The target is a Mut7-C RNAse domain-containing protein from Atribacterota: MRFLADCMLGKLTRWLRILGYDVAYFRNMEDRKLLAIARLEGRILLTKDKALAASGRESAYYVKANSLPEQLLELKQAFGLSFSLPPRCPFCNETLEEISPEEARKNLPLFVALSFTTFRRCPSCQRTFWPGTHWQRIHRLCQEFLGESPSSIQEDFNSG

The starting design is a 64-residue minibinder: QYMMASKNTEPLRRAMNAMQEALLEAVGDDPRKRERVIEFMNELFEESLMPEMERELEEAERRQ

Here is the predicted structure of the unmutated complex.
Amino acid sequence: MRFLADCMLGKLTRWLRILGYDVAYFRNMEDRKLLAIARLEGRILLTKDKALAASGRESAYYVKANSLPEQLLELKQAFGLSFSLPPRCPFCNETLEEISPEEARKNLPLFVALSFTTFRRCPSCQRTFWPGTHWQRIHRLCQEFLGESPSSIQEDFNSG
Amino acid sequence: QYMMASKNTEPLRRAMNAMQEALLEAVGDDPRKRERVIEFMNELFEESLMPEMERELEEAERRQ
């Protein structure tokens, strides 16, 4: 599944790329050109403009939600997205390559390279990527809950 | 998936390593204090990167 996003959806574009999706983005592009590119490249145009979405028919999608978390859930449901794909660079839209901690140390302080195990690099812009300390804590907490009985998790789910 | 990204230059990398060494020397051999220094250094580094990352993302979007 490949997307093209209009200028209203810059933050959504960043997150979809991090989730592993190919998302083209043009900030200063006319609506006709956006739709033409989406059709030519087999992309779904994501837009907050109802009229543009309607004119695009099957090649466009009106993003209803206004908040980023809700937009991601909306798209997951509408397109059956997987959130387990290898990430893409949010700057360049290139698939990130895995690198060793030793290679990461060339561009990162030692404490970063010793604190994390998964490092990636964009082959286009050469930026090094890692999940950060806040993300490690969230992931660890999620693993603890997933390691608990499913019935325990199910009982807590009724509040949401 | 809040991934950190860096174009890290050699001077910044050396400065951050030097700061970590100084803090570890100041707290001594207590494993718990040393672990907190490492956690602090990571948080400080991530916070120093965030404004520049945001500016660079906005610039990349403007050029696309």
């Amino acid at each position: 599944m490949r997307f093209l996003a209009d200028c209203m959806l810059g933050k959504l574009t960043r997150w979809l790329r991090i989730l592993g999706y190919d998302v083209a983005y043009f900030r200063n592009m006319e609506d006709r050109k956006l739709l033409a590119i989406a059709r030519l490249e087999g992309r779904i145009l994501l837009t907050k403009d109802k009229a543009l979405a309607a004119s695009g028919r099957e090649s466009a999608y009106y993003v209803k939600a206004n908040s980023l978390p809700e937009q991601l859930l909306e798209l997951k449901q509408a397109f059956g997205l997987s959130f387990s794909l290898p990430p893409r660079c949010p700057f360049c839209n290139e698939t990130l390559e895995e690198i060793s901690p030793e290679e990461a140390r060339k561009n990162l302080p030692l404490f970063v390279a010793l604190s994390f195990t998964t490092f990636r690099r964009c082959p286009s812009c050469q930026r090094t990527f890692w999940p950060g300390t806040h993300w490690q804590r969230i992931h660890r907490l999620c693993q603890e809950f997933l390691g608990e009985s499913p019935s325990s998790i199910q009982e807590d789910f009724n509040s949401g | 998936q809040y991934m950190m990204a860096s174009k890290n230059t050699e001077p910044l990398r050396r400065a951050m390593n030097a700061m970590q060494e100084a803090l570890l020397e100041a707290v001594g051999d207590d494993p718990r204090k040393r672990e907190r220094v490492i956690e602090f250094m990571n948080e400080l580094f991530e916070e120093s990167l965030m404004p520049e990352m945001e500016r660079e993302l906005e610039e990349a979007e403007r050029r696309q």

The binder's short strand pairs with target T128 to W130. Its two helices close around target P109 and F111, and the second continues toward target F91, R127 and R14. All structures and outcomes here are computed, with no experimental check. Each round tests swaps in the binder against the parent sequence, the best design so far.

Binder E56 touches target F91 and salt-bridges R127, while binder L57 rests on target R14, P90 and F91. How is binding affected by E56→Q/L57→V?

Very negatively, by prediction. No reliable pose emerges, so the lost charge and shorter side chain are only suspects.

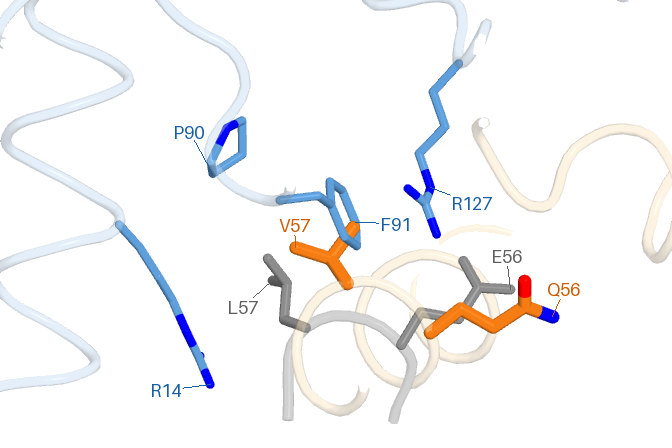
E56→Q/L57→V laid onto the earlier pose near target R14, P90, F91 and R127, with old side chains gray, new ones orange and target residues blue. These views use one predicted model apiece and draw its polar contacts as dashes; the description keeps to bonds found in a majority of the models.

Binder M4 pairs backbones with target W130, and binder Q20 touches target F111. Does M4→F/Q20→F make a weaker binder?

No, it is predicted to be stronger, and it becomes the parent sequence. Binder F4 meets target F91, R127 and F129, binder F20 covers target L110, F111 and L114, and the backbone pairing passes to binder M3. Either ring may help by covering more nonpolar surface.

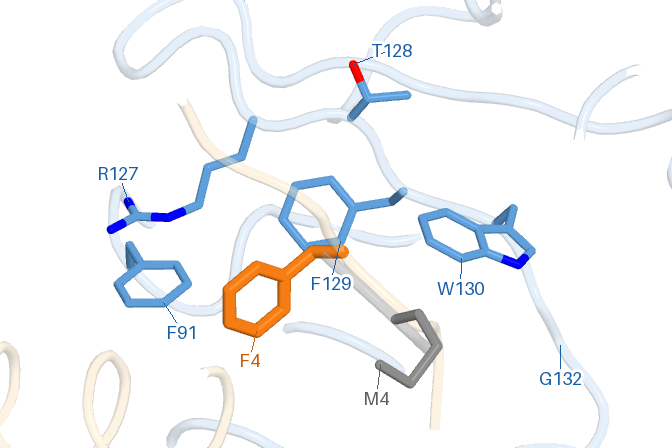
M4→F near target F91, R127, F129 and W130.

Binder F20 now covers that patch, while binder E61 touches target G10 and salt-bridges R14. How would binding shift with F20→I/E61→P?

It is expected to weaken greatly. Binder I20 reaches only target F111. The proline touches target G10, T13, R14 and Y25, but forfeits the salt bridge and may distort its helix.

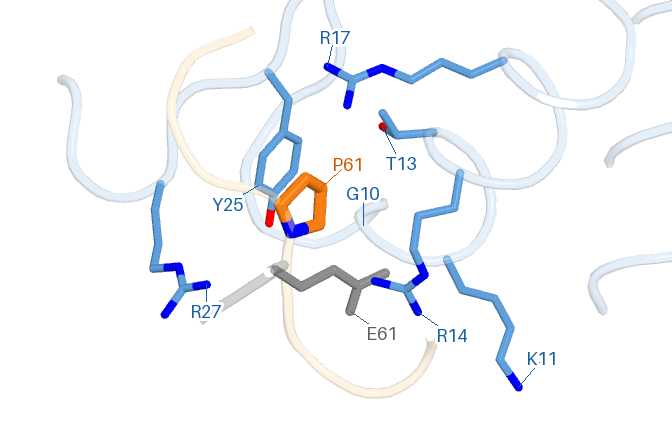
E61→P near target G10, T13, R14 and Y25.

Binder F20 lies over target F111, and binder L57 against target R14 and F91. Should we worry that F20→D/L57→A might wreck binding?

Yes, predicted binding worsens sharply, with no dependable pose. A charge on a greasy patch and a truncated leucine could both be costly.

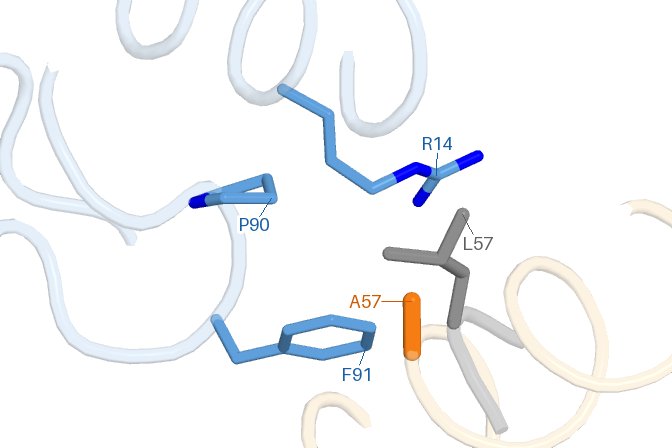
L57→A near target R14, P90 and F91.

Binder Q1 only grazes the target, while binder F4 sits among target F91, R127 and F129. Would Q1→W/F4→Y bind any differently from the parent sequence?

Yes, more weakly, as modelled. The tryptophan stays peripheral and the tyrosine keeps the same partners. Distant binder Q64 loses hydrogen bonds, but nothing local explains the decline.

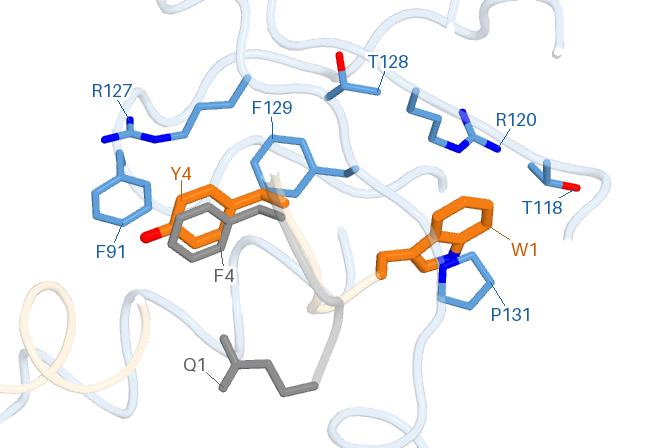
Q1→W/F4→Y near target F91, R127, F129 and P131, with the old binder laid onto the new pose.

Binder R13 lies along target N107, L108 and P109, and binder F20 along target L110, F111 and L114. Would you keep R13→S/F20→L or drop it?

Drop it, since predicted binding suffers badly. The serine retains only target P109 and the leucine only target F111, suggesting that both are too small to cover this stretch.

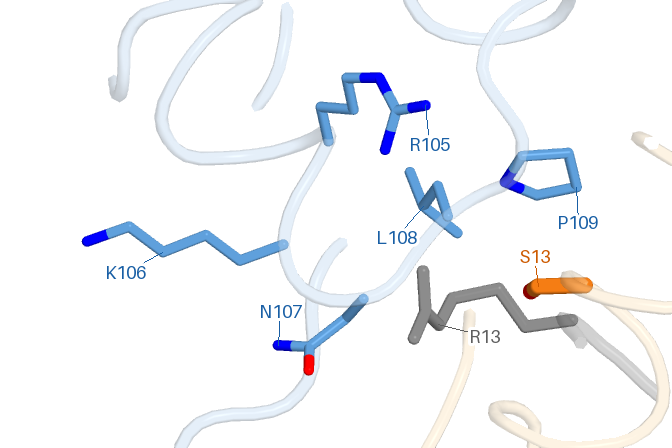
R13→S near target N107, L108 and P109.

Binder S6 touches target R127, while binder N17 meets target P109 and hydrogen-bonds to the backbone of L110. What does S6→P/N17→F do to binding?

The computed effect is strongly negative, and the pose is uncertain. Phenylalanine cannot make that side-chain hydrogen bond, and proline may constrain the binder's loop.

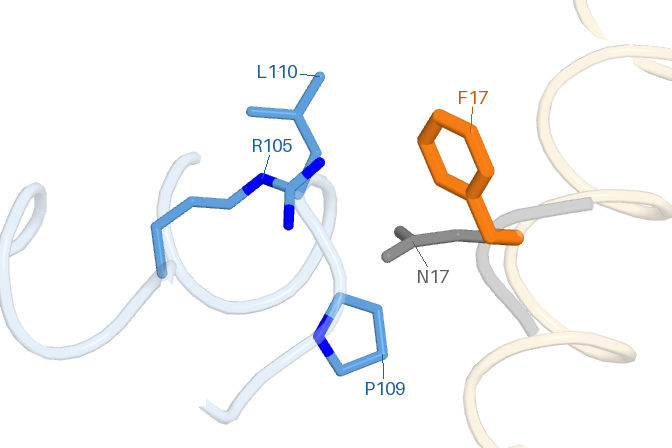
N17→F near target R105, P109 and L110.

Binder M3 pairs with target W130, and binder E61 salt-bridges target R14. Might M3→D/E61→L weaken the binder?

Yes, it is predicted to be much weaker. Without a trustworthy pose, we can only guess at a penalty for charge beside the target's tryptophan or for the missing salt bridge.

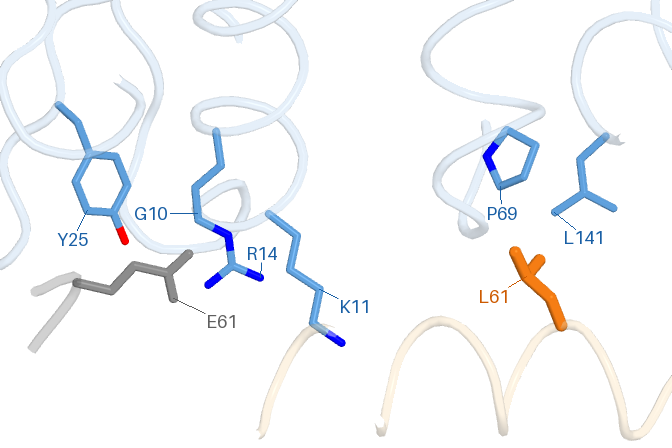
E61→L laid onto the earlier pose near target G10, R14 and Y25.

Binder M3 leans on target W130, and binder M16 on target P109 and F111. How would binding shift if the binder took on M3→Y/M16→F?

It is expected to weaken. Both rings keep the old partners, and the tyrosine adds target G132, so the contacts leave this unexplained.

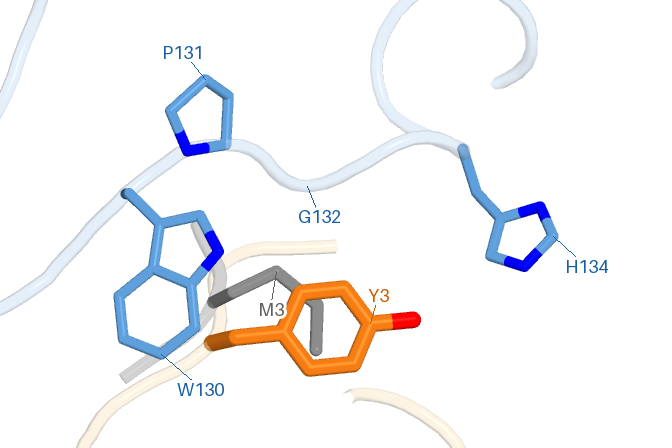
M3→Y near target W130, P131 and G132.

Binder Y2 nestles among target I18, F129, W130, P131 and W135 and hydrogen-bonds to R120. Binder Q64 touches target Y25 and bonds to the backbones of R27 and F91. Is Y2→R/Q64→E cause for worry?

Yes, binding is predicted to fall steeply. Although binder E64 gains a salt bridge to target R17, binder R2 merely brushes the surface and binder M3 loses its backbone pairing. The tyrosine probably helps seat the strand.

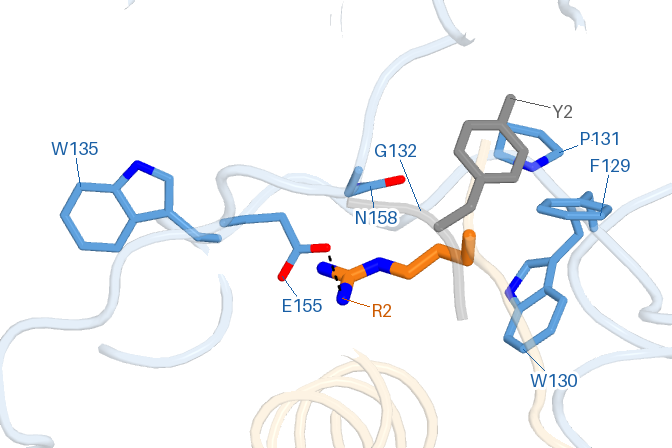
Y2→R near target F129, W130, P131 and W135.

Binder F4 contacts target F91, R127 and F129, while binder F45 spans target P109, F111, V112 and W130. Would F4→W/F45→L leave binding any different?

Yes, far weaker in the prediction. The tryptophan loses target R127, and the leucine loses target V112 and W130. Phenylalanine may fit both places better, though the effects cannot be separated.

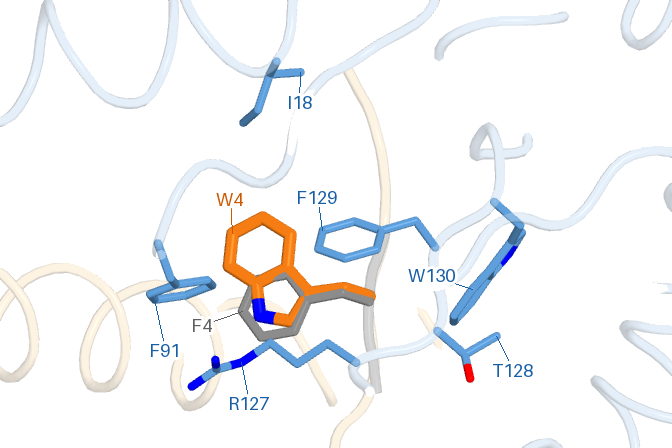
F4→W near target F91, R127 and F129.

Binder S6 touches target R127, and binder L57 touches target R14 and F91. Is S6→N/L57→V one to keep or drop?

Drop it, as modelled binding suffers. The asparagine scarcely reaches target R127. Valine keeps its partners, but neighbouring binder E56 loses target F91, perhaps reflecting looser packing.

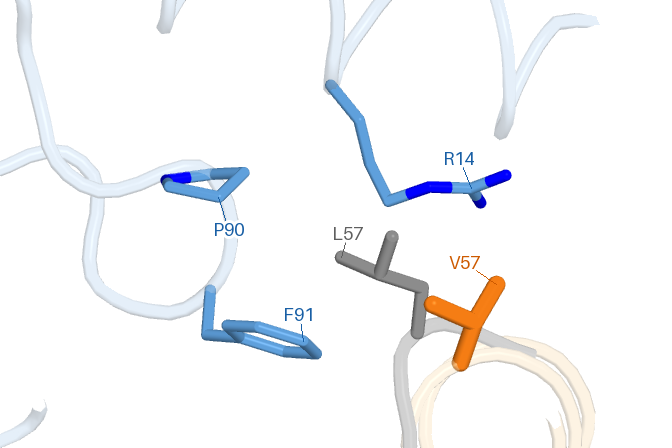
L57→V near target R14, P90 and F91.

Binder E56 salt-bridges target R127, whereas binder R62 just skims target R27. How is binding affected by E56→N/R62→N?

Very negatively, as computed, with no convincing pose. The lost salt bridge seems the likelier cause, since binder R62 makes so little contact.

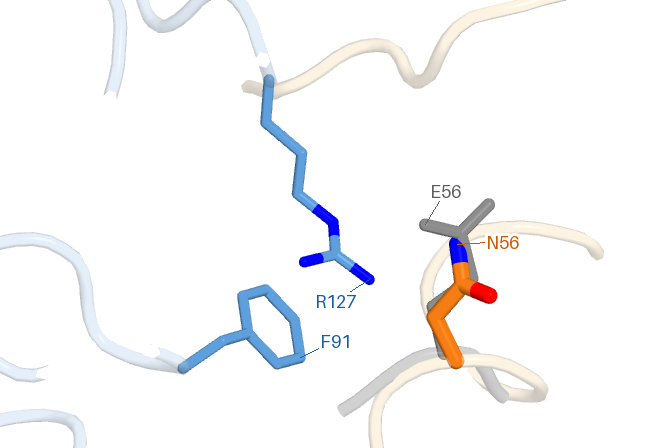
E56→N near target F91 and R127.

Binder Q1 sits at the interface's fringe, and binder N17 contacts target P109 and L110. Does Q1→M/N17→D make the binder weaker?

It is predicted to be stronger, in fact, and becomes the parent sequence. Binder D17 keeps both contacts and adds a salt bridge to target R105, while binder M1 remains marginal. The charge pair is the likely benefit, even though binder R13 now also lies near target R105 and binder F20 loses target L114.

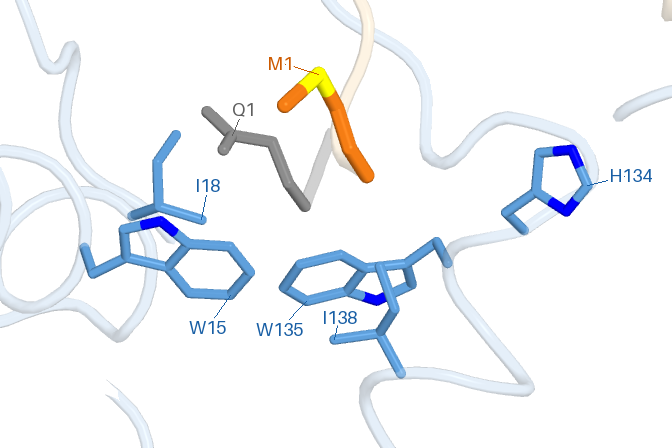
Q1→M near target H134, W135 and I138.

Binder N42 touches target F111 and T133 and hydrogen-bonds to S115, while binder E56 pairs with target R127. Which way would N42→R/E56→Q shift binding?

It is expected to weaken greatly. Binder R42 bonds to target S115 and T133 but leaves F111, and binder Q56 holds target R127 by a neutral hydrogen bond. These bonds apparently cannot replace what is lost.

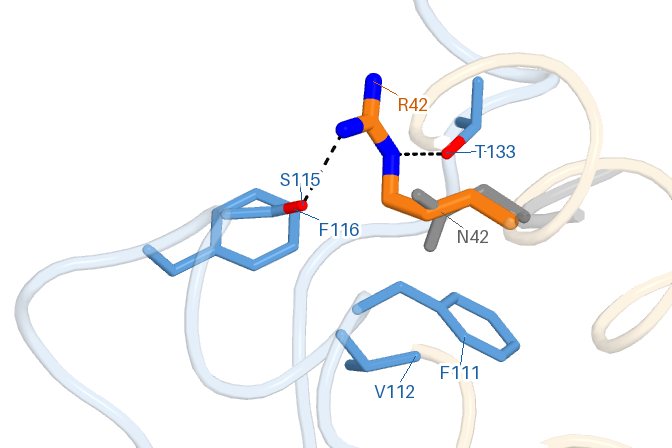
N42→R near target F111, S115, F116 and T133.

Binder M3 pairs with target W130, and binder L57 rests on target R14, P90 and F91. Should we fear that M3→F/L57→Y will spoil binding?

No, predicted binding improves, and this becomes the parent sequence. Both rings keep the old contacts, and binder F3 adds target G132. Tyrosine made that same addition in a losing round, so fuller packing by binder Y57 is plausible, though neither swap is isolated.

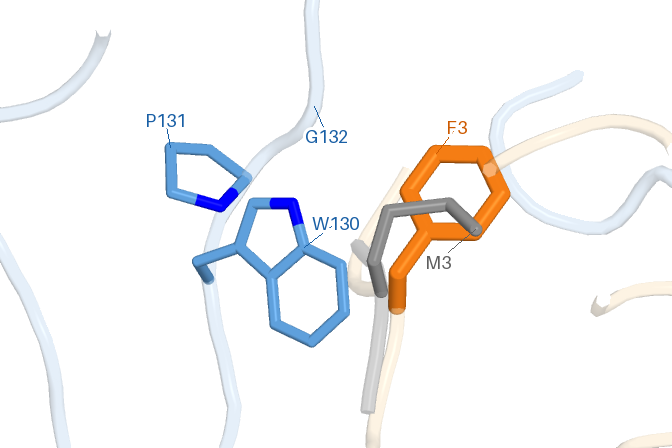
M3→F near target W130, P131 and G132.

Binder Y2 touches target I18, F129 and W130, while binder N8 has no lasting partner. Would Y2→W/N8→R bind differently from the parent sequence?

Essentially no differently, by prediction, so the parent stays. The tryptophan adds target R120 and P131 without evident benefit, and the arginine finds no steady partner. Either ring seems to serve at binder position 2.

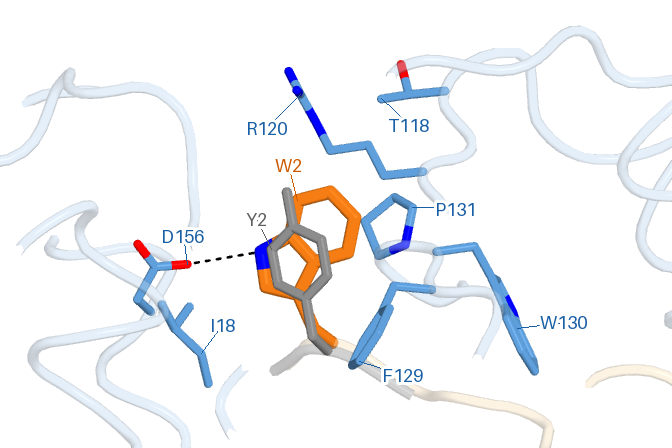
Y2→W near target I18, R120, F129, W130 and P131.

Binder F20 covers target L110 and F111, and binder M41 also meets target F111. Would you keep F20→M/M41→F?

Drop it, because computed binding suffers heavily. Both new residues touch target F111, but the methionine misses target L110, as isoleucine and leucine did. That recurring loss suggests a need for the ring at binder position 20.

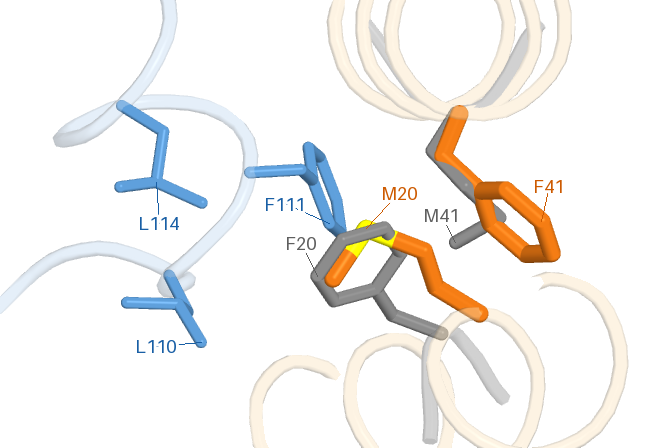
F20→M/M41→F near target L110, F111 and L114.

The best design carries Q1→M/M3→F/M4→F/N17→D/Q20→F/L57→Y and is predicted to bind far better than the start, with a confidently modelled interface: MYFFASKNTEPLRRAMDAMFEALLEAVGDDPRKRERVIEFMNELFEESLMPEMEREYEEAERRQ

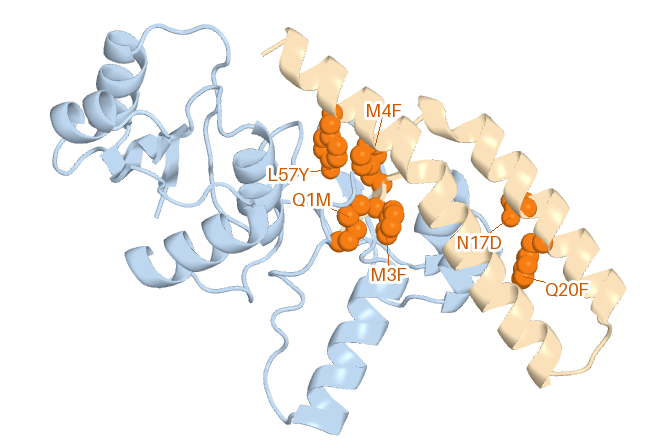
The final complex, with the target pale blue, the binder pale orange and side chains changed from the start as orange spheres.

Because the swaps come in pairs, preferences at single positions remain inferences. The predictions favor an aromatic binder segment beside target F129 and W130, with tyrosine or tryptophan at position 2, phenylalanine at 3 and 4, and backbone pairing intact. They favor enclosing target P109 to V112 with nonpolar binder M16, F20, M41 and F45, flanked by R13 and N42, and setting binder Y57 against target R14, P90 and F91. Acidic side chains at binder positions 17 and 56 suit target R105 and R127.

The changes to avoid in the binder are those seen in designs predicted to bind worse: smaller side chains at 13, 20, 45 or 57, charge at 2, 3 or 20, a neutral residue at 56, and proline at 6 or 61.